Shaping a nanobody against a Vibrio HEPN domain protein

The surface our nanobody covers is mostly helical, with a short loop at one edge, and it mixes lysines and small polar residues with aromatic and aliphatic side chains. It belongs to a RiboL-PSP-HEPN domain-containing protein from Vibrio, possibly just one domain of it. All structures and binding effects here are computed estimates that only experiments could confirm.

Target: MKQEDEFLDALYKEDDVGCVIYTHIHVENLIISYVTTLLKQPEHLKSMRLDYLQKVHLALSLGLPDYFKAPLLNLGKIRNNFAHRLDQGIDSNLVNNFFKSFSNFHKNEIVSQSTRTVFSSSSNWGSLPMKEQFISCCNLLHTKLSCVIIEHDTEKSIDEMARTILELEINTQKYL

Starting nanobody: EVQLVESGGGLVQAGGSLRLSCVASGISIEDDFLAWYRQPPGNERDWVATIDDDDPNYADSVKGRFTVSRDNAKNTLYLQMNSLEPEDTATYYCWDFENQIWGQGTLVTVSS

Numbering runs sequentially along each chain, without an antibody scheme. Each round changes the best design so far, the incumbent, which stays unless beaten. Changes come in pairs, so credit and blame are shared.

Round one makes p.Asp55Glu and p.Phe97Arg, and the variant's predicted binding underperforms the incumbent's. Asp55 in CDR2 only grazes target Asn104, whereas Phe97 in CDR3 rests on target Val95, Asn96, Phe99 and Trp125. The variant has no reliable placement, but a charged arginine plausibly suits that largely hydrophobic patch poorly.

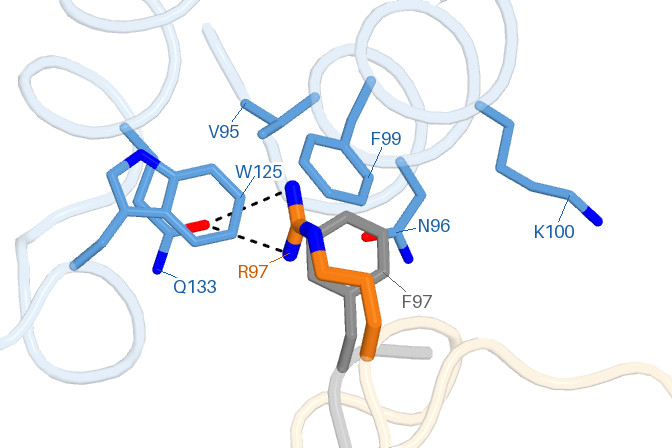
The change p.Phe97Arg near target Val95, Phe99 and Trp125, with the old side chain gray, the new one orange and target residues blue. In every panel, a dashed line is a polar contact in that particular model; the discussion ignores those that don't recur across predictions.

Round two pairs p.Glu98Asp with p.Gln100Arg, and modelled binding is severely impaired. In the incumbent's CDR3, Glu98 forms a salt bridge with target Lys100, while Gln100 lies against target Met130 and hydrogen-bonds to Gln133. Aspartate keeps the charge but may be too short for the bridge, though the variant's position is too uncertain to tell.

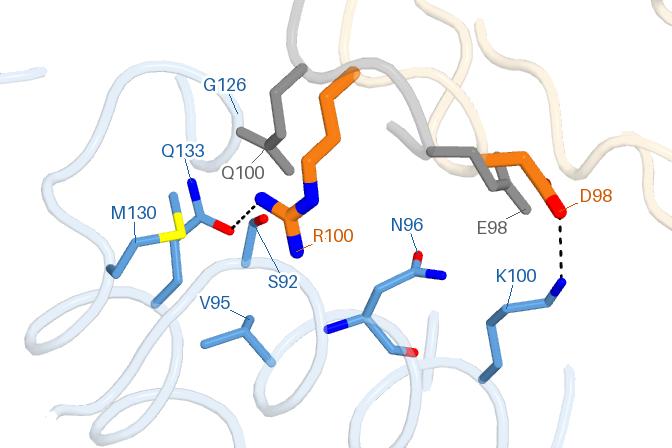
The changes p.Gln100Arg and p.Glu98Asp near target Asn96, Lys100, Met130 and Gln133.

In round three, introducing p.Asp52Phe and p.Glu98Asp sharply lowers predicted affinity. Asp52 in CDR2 bridges to target Lys100 and Lys107. No dependable complex emerges, perhaps because removing one acid and shortening another leaves these lysines short of partners.

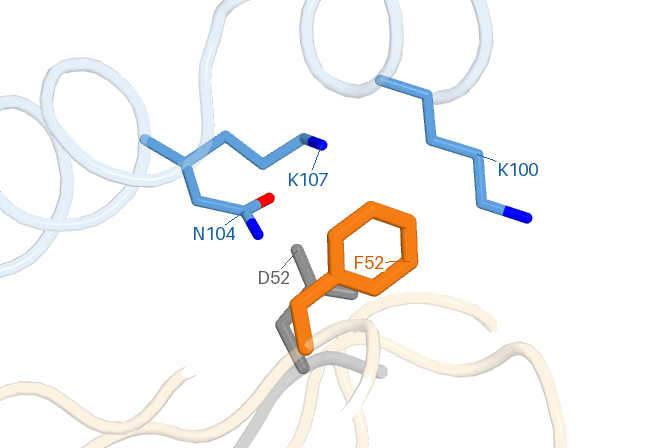
The change p.Asp52Phe near target Lys100, Asn104 and Lys107.

Round four combines p.Phe33Asp and p.Gln100Arg, and is expected to bind far worse than the incumbent. Phe33 in CDR1 leans on target Phe99, Lys107 and Val111. The new contacts cannot be read, but losing this ring with no replacement nearby may leave nonpolar surface uncovered.

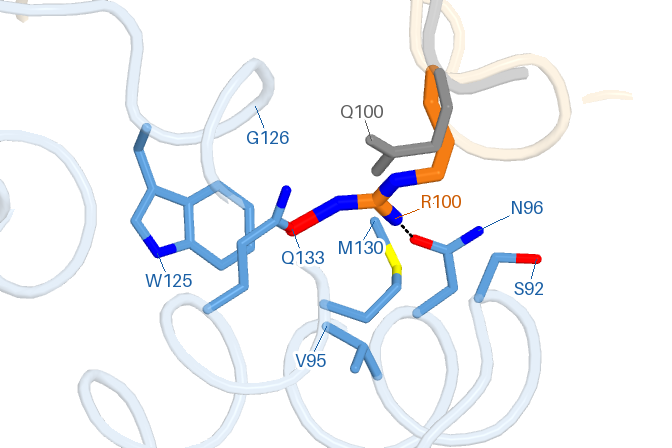
The change p.Gln100Arg near target Ser92, Asn96, Met130 and Gln133.

Round five tries p.Phe33Trp and p.Phe97Trp, whose computed binding falls well short of the incumbent's. Both original rings touch target Phe99, so two bulkier tryptophans might crowd each other there. With no settled geometry, that remains an inference.

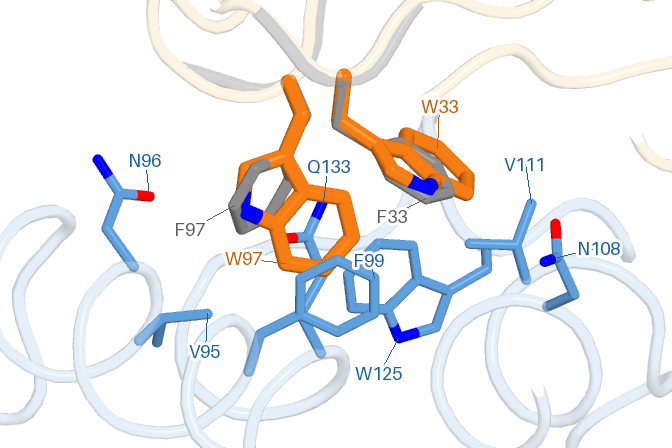
The changes p.Phe97Trp and p.Phe33Trp, laid onto the earlier design's pose near target Phe99, Val111 and Trp125.

With p.Asp52Gln and p.Trp95Thr in round six, predicted binding is greatly weakened. Glutamine lacks the charge for Asp52's salt bridges, and threonine is much smaller than Trp95, the CDR3 residue covering target Trp125 and Gly126. Either loss could explain why the variant finds no clear fit.

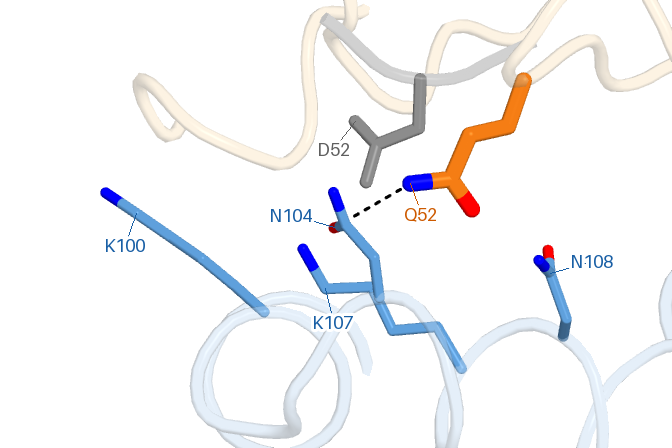
The change p.Asp52Gln near target Lys100, Lys107 and Asn108.

Round seven brings in p.Asn57Thr and p.Glu98Thr, which cut modelled affinity steeply. Asn57 in CDR2 sits against target Asn108, and a neutral threonine cannot reproduce Glu98's bridge to target Lys100. The lost charge is a reasonable suspect, although the new arrangement is unresolved.

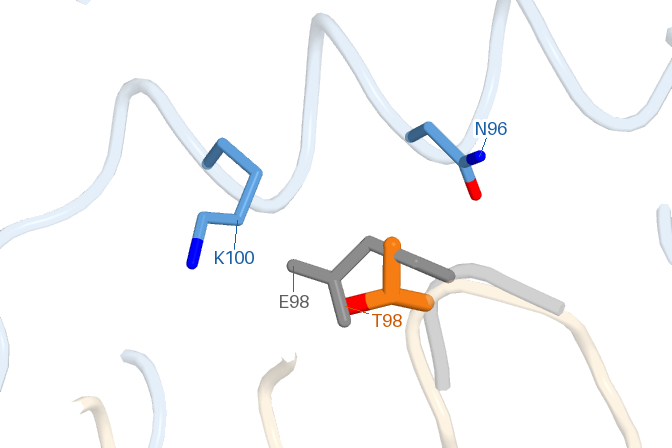
The change p.Glu98Thr, laid onto the earlier design's pose near target Asn96 and Lys100.

Round eight joins p.Phe33Asp and p.Asp52Phe, and is predicted to bind better than the incumbent. Ring and acid trade places. Asp33 takes over the salt bridges to target Lys100 and Lys107, while Phe52 lies against target Phe99, Asn104, Lys107 and Asn108, its backbone hydrogen-bonding to Asn104.

Neighbours adjust too. The binder's Asp31 gains a backbone hydrogen bond to target Lys100, its Asp53 bonds to target Asn104, and its Phe97 leaves target Val95 and Asn96 and picks up Val111. Each change appeared earlier in a losing pair; together, they seem to supply what the other removes. Both are carried forward in the new incumbent.

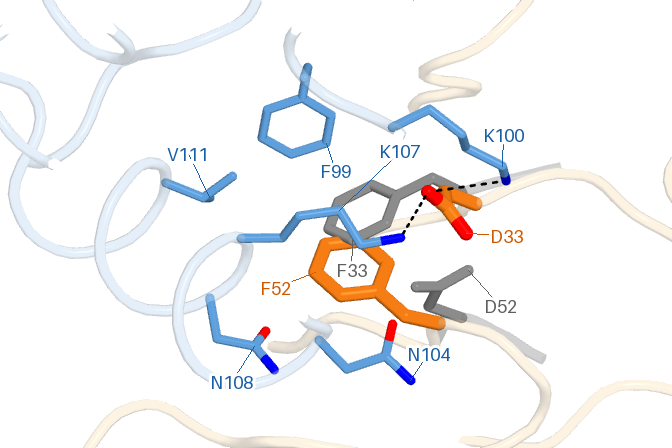
The changes p.Asp52Phe and p.Phe33Asp near target Phe99, Lys100, Asn104, Lys107 and Asn108.

Round nine applies p.Phe52Leu and p.Glu98Gly, and predicted binding trails the incumbent's by a wide margin. Leucine lacks the flat face Phe52 presents to target Phe99 and Lys107, and glycine deletes the acid facing target Lys100. No trustworthy structure shows which matters more.

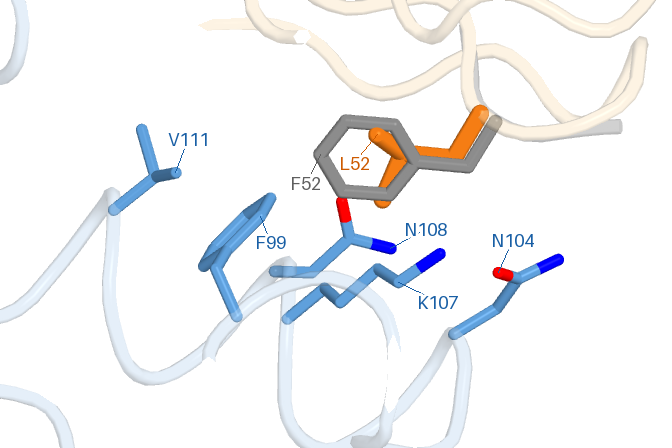
The change p.Phe52Leu near target Phe99, Asn104, Lys107 and Asn108.

In round ten, p.Thr50Glu with p.Asp53Glu leaves computed binding badly impaired. In CDR2, Thr50 hydrogen-bonds to target Asn108 and Asp53 to target Asn104. Longer glutamates may overshoot these close partners, but the variant cannot be placed well enough to check.

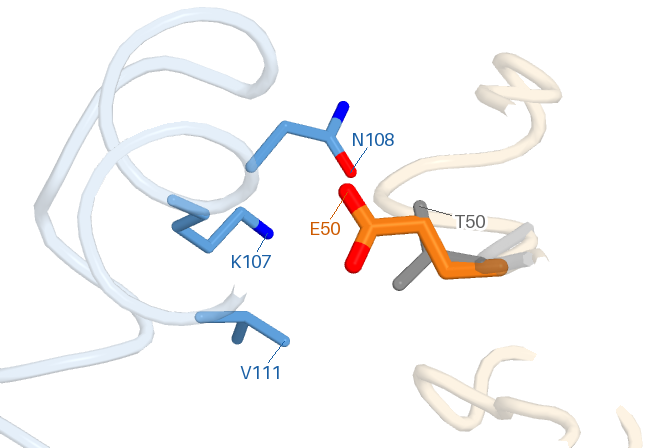
The change p.Thr50Glu, laid onto the earlier design's pose near target Lys107, Asn108 and Val111.

Introducing p.Asp31Gly and p.Asp33Tyr in round eleven greatly reduces expected affinity. Asp31 meets target Lys100 through its backbone, which glycine could in principle still do, but tyrosine cannot keep Asp33's salt bridges. The binding mode is undefined; with Phe52 present, a second ring probably leaves target Lys107 without an acid.

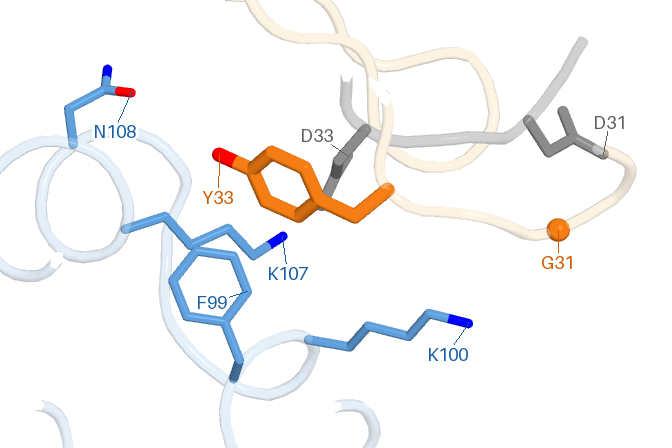
The changes p.Asp33Tyr and p.Asp31Gly near target Phe99, Lys100 and Lys107.

Round twelve, p.Asp31Glu with p.Asp33Leu, is modelled to bind much worse than the incumbent. Leucine again removes the charge facing target Lys100 and Lys107, and a longer acid at binder position 31 apparently cannot stand in. Here too, no convincing complex forms.

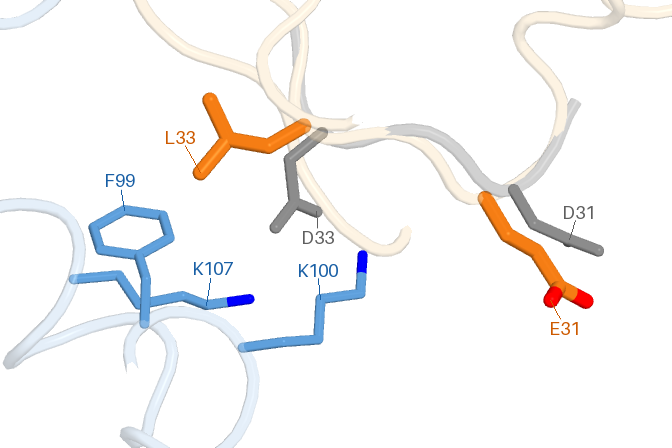
The changes p.Asp33Leu and p.Asp31Glu, laid onto the earlier design's pose near target Phe99, Lys100 and Lys107.

Round thirteen tests p.Phe52Trp and p.Phe97Tyr, and the variant greatly underperforms the incumbent in predicted binding. Both sites stay aromatic, but tryptophan adds bulk near target Asn104 and Asn108, and tyrosine brings a hydroxyl toward target Phe99, Val111 and Trp125. The unresolved fit leaves open whether size or polarity is responsible.

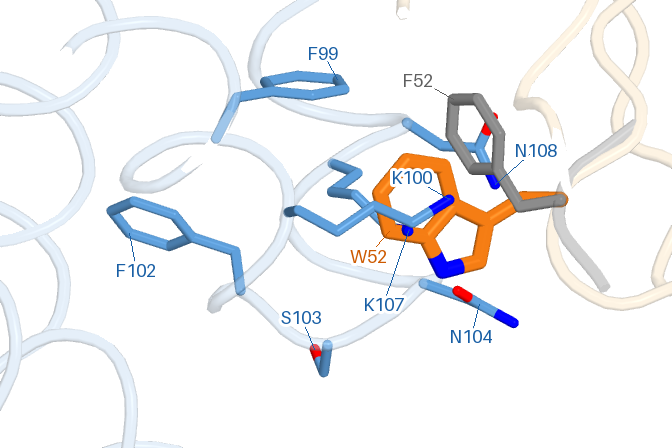
The change p.Phe52Trp, laid onto the earlier design's pose near target Phe99, Asn104, Lys107 and Asn108.

With p.Phe52Lys and p.Phe97Met in round fourteen, modelled binding is heavily compromised. Both rings touching target Phe99 give way to flexible chains, one bringing positive charge near target Lys107. Repulsion and looser packing are plausible causes, with no firm structure to support either.

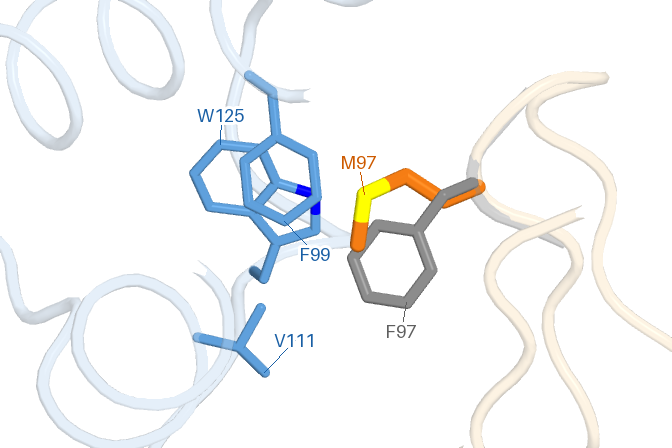
The change p.Phe97Met, laid onto the earlier design's pose near target Phe99, Val111 and Trp125.

In round fifteen, p.Glu98Arg and p.Gln100His lower predicted affinity. Glu98 has a salt bridge to target Lys100 and a backbone hydrogen bond to target Asn96; Arg98 merely brushes Asn96. His100 keeps Gln100's contacts with target Met130 and Gln133 and adds Ser92, though it now rests against Asn96 without hydrogen-bonding to it. The binder's Trp95 also loses target Trp125. The charge reversal looks the likelier culprit.

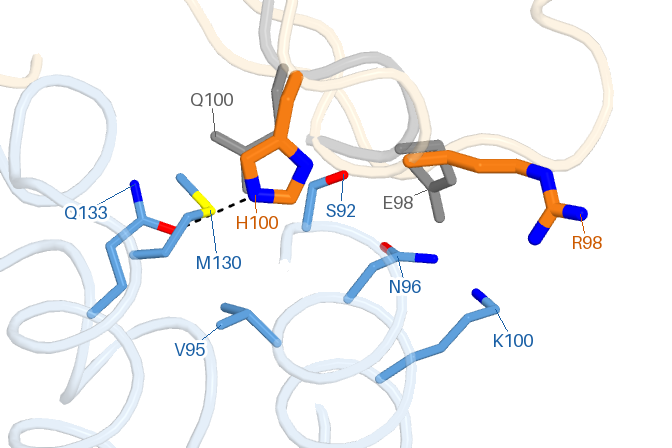
The changes p.Gln100His and p.Glu98Arg near target Ser92, Asn96, Lys100, Met130 and Gln133.

Round sixteen combines p.Asp53His and p.Phe97Tyr, and is expected to bind far more weakly than the incumbent. Histidine puts a ring where Asp53 bonds to target Asn104, and tyrosine again adds polarity by target Phe99, Val111 and Trp125. The variant's orientation is uncertain, but tyrosine's presence in two losing pairs casts suspicion on it.

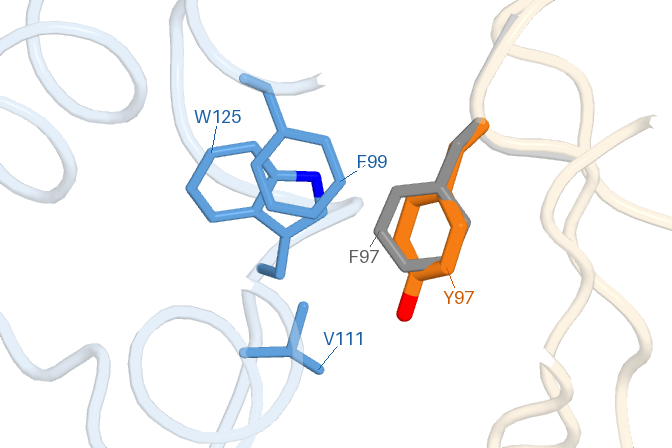
The change p.Phe97Tyr, laid onto the earlier design's pose near target Phe99, Val111 and Trp125.

Round seventeen makes p.Asp53Gly and p.Gln100Arg, and the variant's predicted binding outperforms the incumbent's. Gly53 has no lasting contact with the target, but the binder's Asp55 takes over the hydrogen bond to target Asn104. Arg100 retains glutamine's bonds to target Asn96 and Gln133 and its contact with Met130, and also reaches Ser92, as suits a long hydrogen-bond donor.

The binder gives up the backbone bonds from its Asp31 and Phe52, and Trp95's contact with target Trp125, so the contacts alone do not fully explain the gain. Arginine's earlier losses may have owed more to its partner changes. This pair is kept.

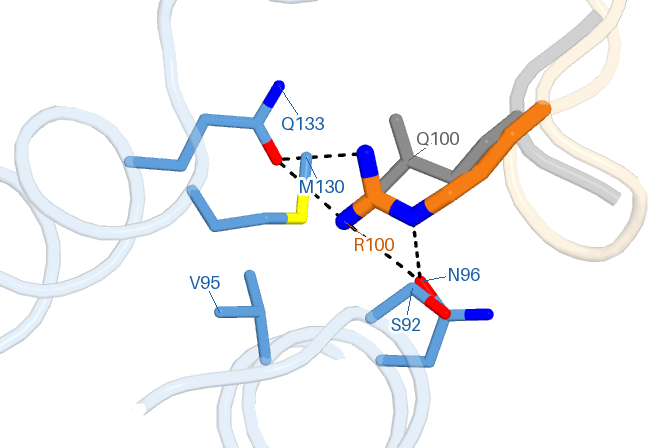
The change p.Gln100Arg near target Ser92, Asn96, Met130 and Gln133.

The best design overall therefore carries p.Phe33Asp, p.Asp52Phe, p.Asp53Gly and p.Gln100Arg. It is predicted to bind far better than the starting nanobody, with moderate confidence in the modelled interface.

Final nanobody: EVQLVESGGGLVQAGGSLRLSCVASGISIEDDDLAWYRQPPGNERDWVATIFGDDPNYADSVKGRFTVSRDNAKNTLYLQMNSLEPEDTATYYCWDFENRIWGQGTLVTVSS

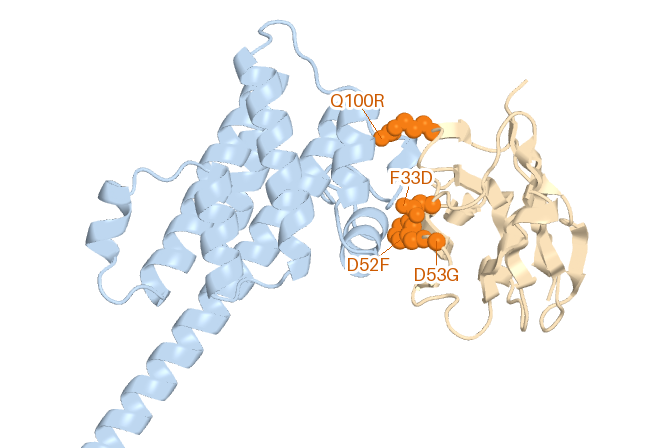
The final complex, with the target pale blue, the binder pale orange and side chains that differ from the start as orange spheres.

What does this target want? The predictions favor acids facing its lysines: binder Asp33 at target Lys107, and binder Glu98 at target Lys100. They favor phenylalanines at binder positions 52 and 97, both against target Phe99, with the latter also covering Val111 and Trp125. Around this core, binder Thr50 and Asp55 offer short polar groups to target Asn108 and Asn104, position 53 can be glycine, and Arg100 bonds to target Asn96 and Gln133. Binder Trp95 covers target Gly126, while the untested framework residues Tyr37, Glu44, Arg45, Trp47 and Trp102 extend the interface over target Val111, Ser112, the loop from Ser122 to Asn124, and Gly126.

With the caution that no change was tested alone, the predictions argue against shortening, neutralizing or reversing Glu98, and against replacing either final phenylalanine with something bulkier, more polar or more flexible. Above all, they favor keeping one acid and one ring across binder positions 33 and 52, with the acid at 33.